The binder covers a patch where the end of a helix runs through a short loop into a strand, presenting a tyrosine and a lysine among several acidic side chains. This surface belongs to an Lrp/AsnC ligand binding domain-containing protein from Phyllobacteriaceae, and the binder is an antibody Fv. All structures and binding outcomes here are computed predictions, and none comes from an assay.

Target sequence: MKPVFVQLRCQPGKTYEVADALYKREIASELYSTSGDYDLLLKVYIEDGVDVGKFINDNVANIPGIVRSLTTLTFRAF

Starting binder: VH: EVQLVESGGGLIQPGGSLRLSCAASGLTLSSHFMHWVRQAPGKGLEWVSVLLTGGDTKYADSVKGRFTISRNNSKNTLYLQMNSLRAEDTAIYYCARSSNGALDSWGQGTLVTVSS VL: DIQMTQSPSSVSASVGDRVTITCRASQGIRDWLAWYQQKPGKAPQLLIYAASKLQSGVPPRFSGSGSGTDFTLTITSLQPEDFASYYCQQSFYGYISTFGGGTKVEIK

In silico complex, binder last:
């Protein structure tokens, strides 16, 4: 498994609700509130052979309160 | 159907070590948060440890530094390595799968007895 | 750590009675509260998750309520199979969990 990082922009006042939903789905390895253009940084491990785009759409992007997301794939840990 | 089967319990002297196993079927362990929970005879439930999907671990203060949770993905088996055992570690040990912040599947438990 | 105070420690009741069990968290846990039933010699079974959501296969006479710090499990018409021990559990951010001390429901 390789980690995938997802940055999430939430509707004003919805960040805790989105974080709560991510935790309840038990997909978050790590989850942080962040400053800047995004409100949350999610680290998730996805099984090899799984379509990452579909996984994110089915398990993350469908949470009420998310405005936009940025998914960062990883290739190598140093 | 999810099934969790613990094994490896037994009688051990204080200061000894023991490794518990939890064989899973009907689920992929690496896709779920997995827990150990124990229950001393005649007492309530005590949470022991969790293994997150990414491999991070958390422990109750009472076992931190002595117990190690781990898994073998190819065997679909969860482990609890217990070192420096004490009489107060005597309990039935359950493995459990987490879903929606709750433990929705439990094994039958394995008894660990630590006696001097 | 978040402490869970469960009461009563035991209750004597008759078939058909309404039974109420409470848990109080030492700090706010939103709805991150589960209820379990354990019969003698058996593993616990999940009844309620997210404070109020009924687990699949659990009879509707079981219900959960509350949020924040105060939570209640209610059995609206006690059946013979409901004589058991009941536990609450919190799981909050950080993935560390604790159980309440338990409530034994006995035949009067």
């Amino acid at each position: 498994m390789k980690p995938v990082f997802v940055q999430l922009r939430c509707q004003p006042g919805k960040t805790y609700e989105v974080a709560d939903a991510l935790y309840k789905r038990e997909i978050a390895s790590e989850l942080y509130s962040t400053s800047g253009d995004y409100d949350l940084l999610l680290k998730v491990y996805i099984e090899d052979g799984v379509d990452v785009g579909k996984f994110i759409n089915d398990n993350v992007a469908n949470i009420p309160g998310i405005v936009r997301s940025l998914t960062t794939l990883t290739f190598r840990a140093f | 159907e999810v099934q969790l089967v613990e094994s490896g319990g037994g009688l051990i002297q204080p200061g000894g070590s023991l490794r518990l196993s939890c064989a899973a079927s009907g689920l992929t362990l690496s896709s779920h948060f997995m827990h150990w929970v124990r229950q001393a005879p005649g007492k309530g439930l005590e949470w022991v440890s969790v293994l997150l999907t990414g491999g991070d671990t958390k422990y109750a203060d009472s076992v931190k530094g002595r117990f190690t949770i781990s898994r073998n993905n190819s065997k679909n088996t969860l482990y609890l390595q217990m070192n420096s055992l004490r009489a107060e570690d005597t309990a039935i040990y359950y493995c459990a799968r987490s879903s929606n912040g709750a433990l929705d599947s439990w094994g039958q438990g394995t008894l660990v007895t630590v006696s001097s | 750590d978040i402490q869970m105070t469960q009461s009563p420690s035991s209750v004597s009741a008759s078939v058909g009675d309404r039974v109420t069990i409470t848990c109080r968290a030492s700090q706010g846990i939103r709805d991150w509260l589960a209820w379990y039933q354990q019969k003698p010699g058996k593993a616990p079974q999940l009844l309620i998750y997210a404070a109020s959501k009924l687990q699949s296969g659990v009879p509707p006479r079981f219900s959960g309520s509350g949020s924040g710090t105060d939570f209640t499990l209610t059995i609206t018409s006690l059946q013979p199979e409901d004589f058991a021990s009941y536990y609450c559990q919190q799981s909050f951010y950080g993935y560390i969990s604790t159980f309440g001390g338990g409530t034994k429901v006995e035949i009067k």

HC and LC mark the binder's heavy and light chains, each numbered sequentially. Residues with no chain label belong to the target. Each design is built from and compared with the incumbent, the best design so far.

## Design 1: Facing the helix

If LC Trp32Tyr is the only difference from the starting binder, does binding stay the same? No, it is predicted to increase, and this design becomes the incumbent.

In CDR-L1, both side chains hydrogen-bond to Asp20 and rest against Asp20, Tyr23 and Lys24. The smaller ring may fit the helix more comfortably, but the contacts alone do not explain the gain.

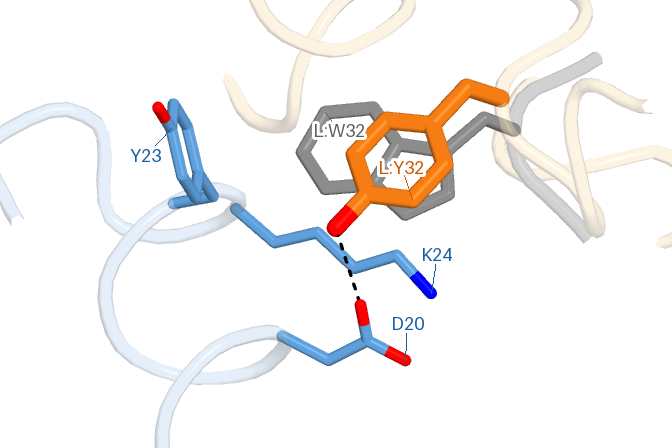
LC Trp32Tyr, with the old side chain in gray, the new one in orange, and target residues Asp20, Tyr23 and Lys24 in blue. In every panel, a dashed line is a polar contact in that particular model; a bond that most other predictions lack is treated as absent in the text.

## Design 2: Bulk in CDR-H3

Would you class binding with HC Ser30Asn + HC Asn100Tyr + HC Gly101Ile + LC Tyr93Val as increased, decreased or unchanged? Increased, by prediction, and all four mutations are carried forward.

HC Ile101 keeps glycine's backbone hydrogen bond to Glu26 and adds packing against Tyr23, Lys24 and Glu26. HC Tyr100 lies against Lys24, which asparagine only grazed. HC Asn30 trades a hydrogen bond to Glu47 for contact with Met1.

LC Val93 gives up a bond to Asp20 and most contact with Tyr23, while the backbones of LC Ser91, LC Phe92 and LC Tyr95 gain hydrogen bonds to Tyr23. Bonds to Ala28 and Ser29 disappear. Fuller burial of the helix end plausibly helps, though no single mutation can take the credit.

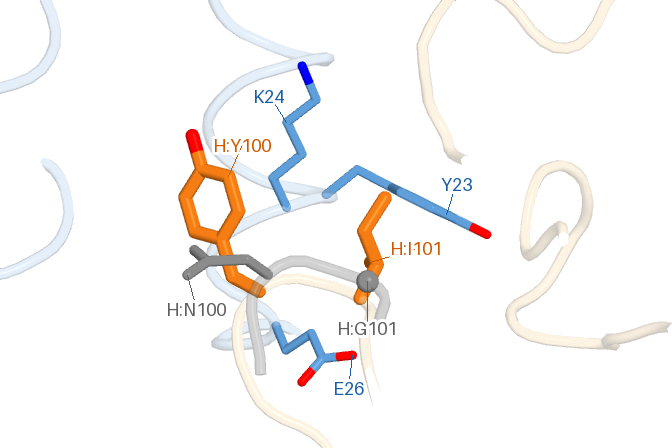
HC Gly101Ile and HC Asn100Tyr beside Tyr23, Lys24 and Glu26.

## Design 3: Charges in CDR-L1

How does binding shift if the binder takes on HC Gly54Ile + LC Asp31Gln + LC Tyr32Lys? It is predicted to weaken greatly, so the incumbent stays.

No reliable pose emerges, leaving only the old contacts as clues. The mutations remove the LC Asp31 salt bridge to Lys24 and the LC Tyr32 ring, and add bulk where HC Gly54 skims Tyr45. Any of these could contribute.

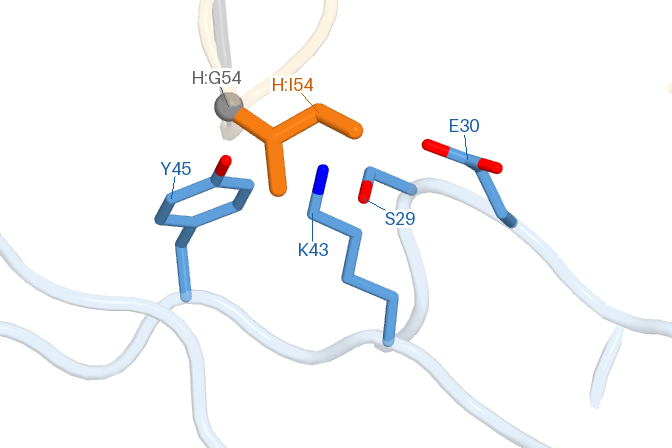
HC Gly54Ile laid onto the incumbent's pose, near Ser29, Glu30, Lys43 and Tyr45.

## Design 4: A small amide

Is LC Tyr32Asn predicted to make a better binder? No, it is predicted worse and is set aside.

Asparagine hydrogen-bonds to Lys24 but loses tyrosine's bond to Asp20 and its packing along the helix. Elsewhere, a Met1 contact and the LC Gly94 backbone bond to Tyr23 vanish, while HC Asp56 gains a bond to Ser29. The new polar contacts apparently cannot replace a broad ring.

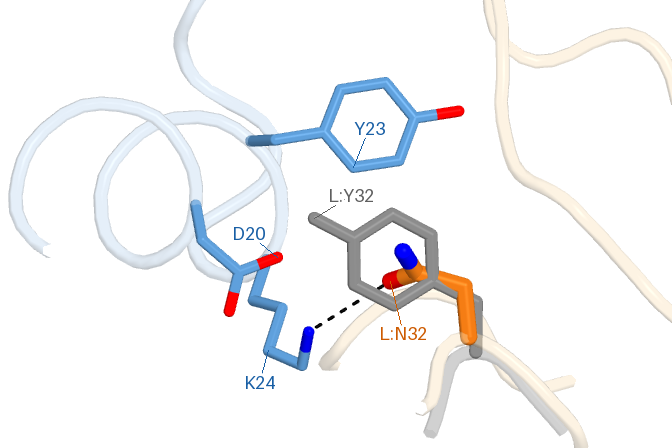
LC Tyr32Asn beside Asp20, Tyr23 and Lys24.

## Design 5: An aliphatic side chain

Will LC Tyr32Leu let the binder engage the target more strongly? No, less strongly in the model, and the tyrosine stays.

Leucine still presses against Tyr23 and Lys24, but has no polar group for Asp20. Heavy-chain hydrogen bonds also rearrange around Glu47 and Ser29. Taken with the asparagine result, this suggests that the position benefits from combining packing with a polar contact to Asp20.

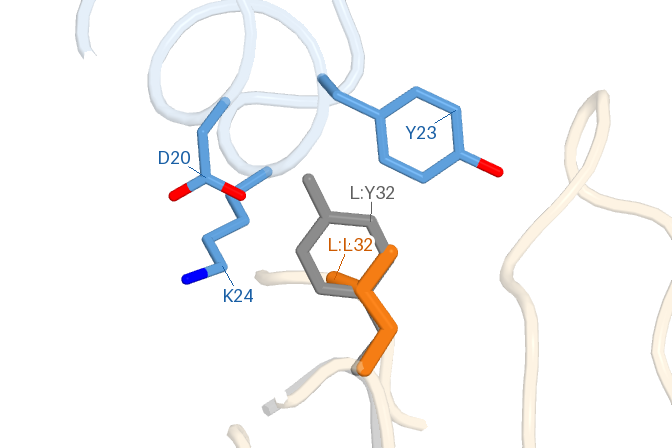
LC Tyr32Leu beside Asp20, Tyr23 and Lys24.

## Design 6: Arginine at the helix

If we make HC Asn30Ser + HC Thr53Ile + HC Ile101Leu + LC Tyr32Arg, do we lose affinity? No, predicted affinity is about the same, which leaves the incumbent in place.

LC Arg32 forms a salt bridge with Asp20 and leans on Tyr23, perhaps covering both of tyrosine's roles, although it no longer packs against Lys24. HC Leu101 preserves isoleucine's contacts. HC Ser30 leaves Met1 to bond with Glu47, while HC Ile53 picks up Met1. The LC Ser91 backbone bond to Tyr23 is lost, so gains and losses may cancel.

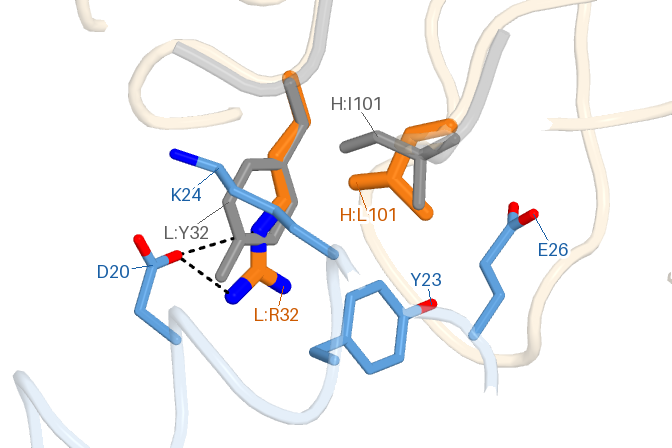
HC Ile101Leu and LC Tyr32Arg with Asp20, Tyr23, Lys24 and Glu26.

## Design 7: Arginine in other company

If HC Phe33Tyr + HC Ile101Leu + LC Tyr32Arg + LC Val93Gly are the only differences from the incumbent, does binding remain the same? No, it is predicted to decrease, and none is kept.

The leucine and arginine behave as in design 6, and HC Tyr33 adds a hydrogen bond to the Glu26 backbone. LC Gly93, like valine, hardly reaches Tyr23. However, HC Ser31 loses its bond to Glu47, and LC Tyr95 its bond to the Tyr23 backbone. Glycine may loosen CDR-L3, but its effect is not isolated.

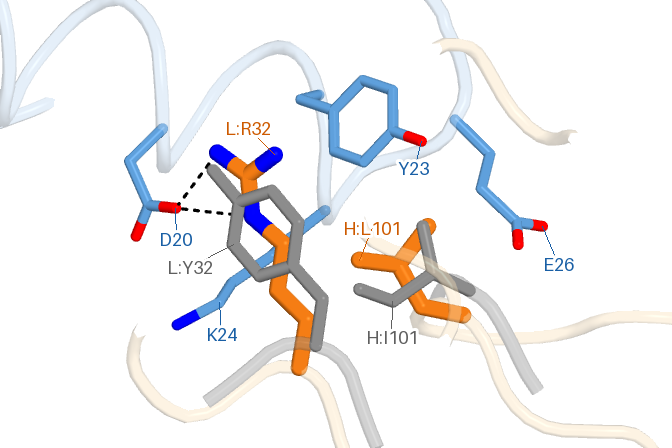
HC Ile101Leu and LC Tyr32Arg in this design, beside Asp20, Tyr23, Lys24 and Glu26.

## Design 8: Glycines in and out

Does HC Gly54Leu + HC Ser99Gly + LC Asp31Gly + LC Tyr32Asn leave binding increased, decreased or unchanged? Sharply decreased, by prediction, so the incumbent holds.

The complex cannot be placed with confidence. LC Tyr32Asn is already unfavorable alone, and here the salt bridge to Lys24 goes too. HC Ser99, whose backbone bonds to Glu26, gives way to a more flexible residue. As in design 3, HC Gly54 and LC Asp31 change together, so their effects cannot be separated.

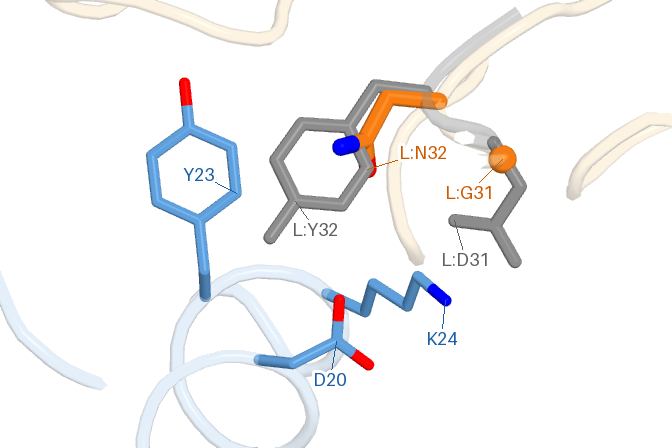
LC Tyr32Asn and LC Asp31Gly laid onto the incumbent's pose, near Asp20, Tyr23 and Lys24.

## Design 9: Redistributing rings

How does binding respond to HC Phe33Trp + HC Tyr100Gly + LC Ser91Gly + LC Gly94Phe? It is expected to weaken severely, and the design is dropped.

The pose is too uncertain to reveal new contacts. The mutations strip the ring from beside Lys24, enlarge the one against Glu26, and alter CDR-L3 residues whose backbones hold Tyr23. Glycine permits backbone angles that phenylalanine disfavors, so distortion of that loop is one possibility.

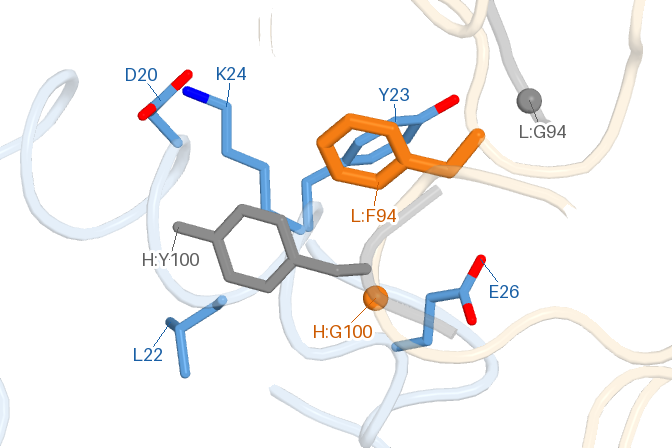
LC Gly94Phe and HC Tyr100Gly laid onto the incumbent's pose, with Asp20, Leu22, Tyr23, Lys24 and Glu26.

## Design 10: Near the target's N-terminus

Is HC Thr53Ile + HC Ser99Lys + LC Phe92Tyr predicted to be the better binder? Yes, it is predicted better and becomes the incumbent.

In CDR-H2, HC Ile53 settles against the hydrophobic Met1, which threonine only brushed. HC Lys99 loses the backbone bond to Glu26 and scarcely contacts it, though its charge may suit this acidic patch. LC Tyr92 retains the backbone bond to Tyr23. The Met1 packing may help, but HC Ile53 also appears in design 6 without a net gain.

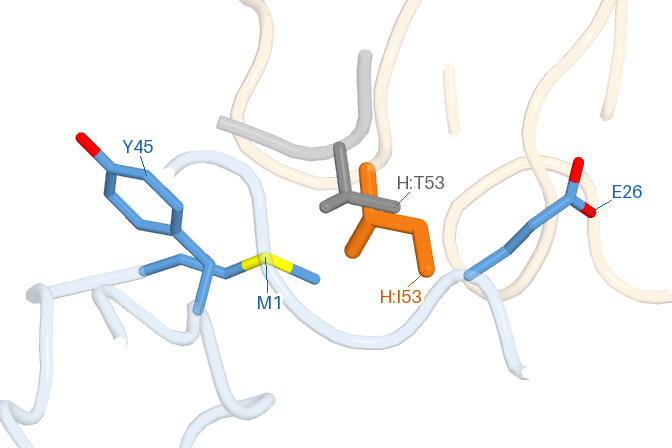
HC Thr53Ile with Met1, Glu26 and Tyr45.

## Design 11: Exchanging aromatics

Will HC Phe33Asn + LC Tyr92Trp + LC Tyr95Ile let the binder grip more strongly? No, far less strongly in the model, and the incumbent remains.

The pose shifts. Neither LC Trp92 nor LC Ile95 keeps a steady contact, whereas both tyrosines bonded to Tyr23, and LC Ser91 lets go as well. HC Asn33 replaces packing against Glu26 with a hydrogen bond, which apparently cannot offset the disengagement of CDR-L3.

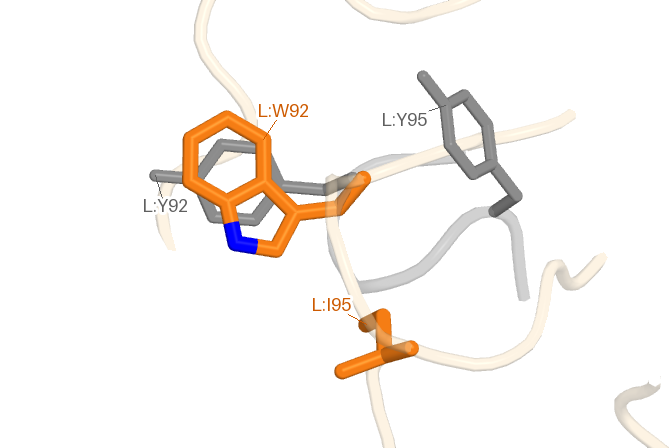
LC Tyr95Ile and LC Tyr92Trp, with the old binder laid onto the new pose and no target residue near enough to draw.

## Design 12: Lysine in CDR-L3

If we make LC Tyr95Lys, do we lose affinity? Yes, predicted affinity falls, and the mutation is not kept.

LC Tyr95 packs against Tyr23, bonds to that residue's backbone, and also binds it through its own backbone. Lysine merely grazes Tyr23, Ala28 and Ser29, and neighboring LC Gly94 loses its bond to Tyr23. The ring seems to help seat the loop.

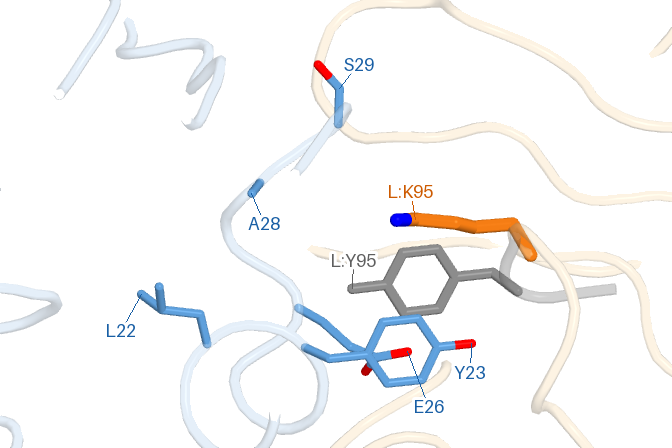
LC Tyr95Lys with Leu22, Tyr23, Glu26, Ala28 and Ser29.

## Design 13: A larger ring in CDR-H3

If HC Tyr100Trp is the only difference from the incumbent, does binding stay the same? No, it is computed to decrease, so tyrosine remains.

Tryptophan keeps the packing against Lys24 and extends it to Arg25. These contacts do not explain the decline, and touching more of the target evidently does not guarantee a better design.

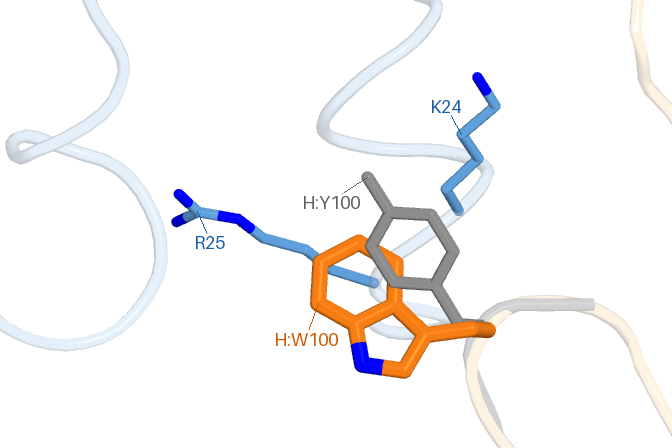
HC Tyr100Trp beside Lys24 and Arg25.

## Design 14: Methionine in CDR-L3

Would you class binding with LC Tyr95Met as increased, decreased or unchanged? Greatly decreased, by prediction, and the incumbent stands.

Methionine still lies against Tyr23, but tyrosine's hydrogen bonds disappear, along with the one from LC Gly94. Hydrophobic contact alone appears insufficient here. Why the drop is larger than with lysine is unclear from the contacts.

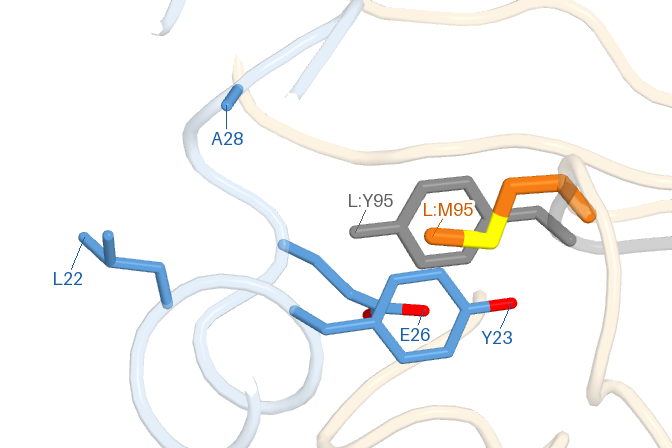
LC Tyr95Met with Leu22, Tyr23, Glu26 and Ala28.

## Design 15: Charges on the heavy chain

How does binding shift with HC Asn30Ser + HC Gly55Glu + HC Tyr100Arg + HC Ile101Leu? It is predicted to stay about level, and the incumbent is retained.

HC Ser30 keeps the hydrogen bond that asparagine now makes to Glu47, but sheds its packing against Met1 and Glu47. HC Glu55, like glycine, makes no lasting contact, and HC Leu101 again matches isoleucine. HC Arg100 gives up most contact with Lys24, perhaps offset by HC Asp56 newly bonding to and packing against Ser29.

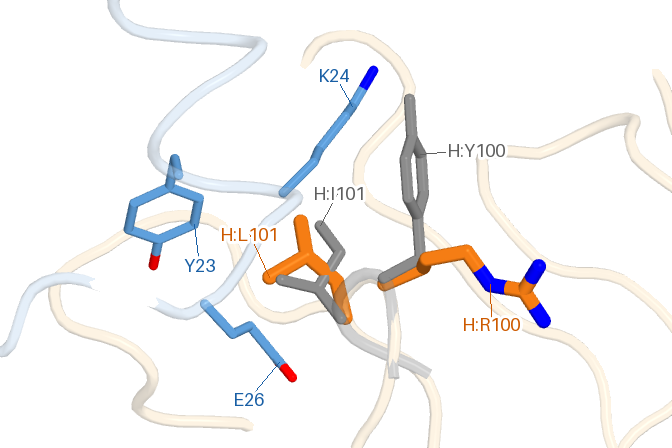
HC Ile101Leu and HC Tyr100Arg beside Tyr23, Lys24 and Glu26.

## What the target asks of a binder

Design 10 is the best overall. It is predicted to bind far better than the start, with moderate confidence in its modelled interface. It carries HC Ser30Asn + HC Thr53Ile + HC Ser99Lys + HC Asn100Tyr + HC Gly101Ile + LC Trp32Tyr + LC Phe92Tyr + LC Tyr93Val.

Final binder: VH: EVQLVESGGGLIQPGGSLRLSCAASGLTLNSHFMHWVRQAPGKGLEWVSVLLIGGDTKYADSVKGRFTISRNNSKNTLYLQMNSLRAEDTAIYYCARSKYIALDSWGQGTLVTVSS VL: DIQMTQSPSSVSASVGDRVTITCRASQGIRDYLAWYQQKPGKAPQLLIYAASKLQSGVPPRFSGSGSGTDFTLTITSLQPEDFASYYCQQSYVGYISTFGGGTKVEIK

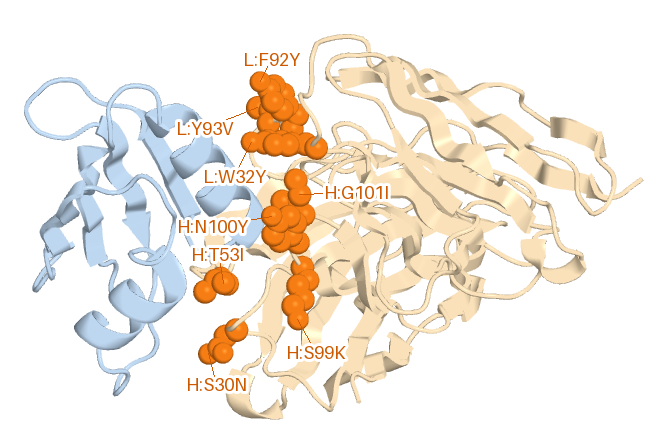
The final complex, with the target in pale blue, the binder in pale orange, and side chains that differ from the start as orange spheres.

The predictions favor a binder that encloses Tyr23 and Lys24 while offering hydrogen bonds to Asp20 and Glu26. The clearest evidence supports LC Tyr32 and LC Tyr95, each combining packing with polar contacts, alongside a CDR-L3 backbone that holds Tyr23.

Combined mutations suggest an aliphatic side chain such as HC Ile101 or HC Leu101 at the helix end, HC Tyr100 against Lys24, and HC Ile53 against Met1. Arginine can stand in for LC Tyr32 or HC Tyr100 in some combinations. HC Phe33 and HC Ser98 hold Glu26, and LC Asp31 pairs with Lys24.

The predictions argue against asparagine or leucine in place of LC Tyr32, lysine or methionine in place of LC Tyr95, and tryptophan in place of HC Tyr100. Enlarging HC Gly54 or LC Gly94, or replacing HC Phe33 or LC Asp31, also deserves caution, although those changes appear only alongside others.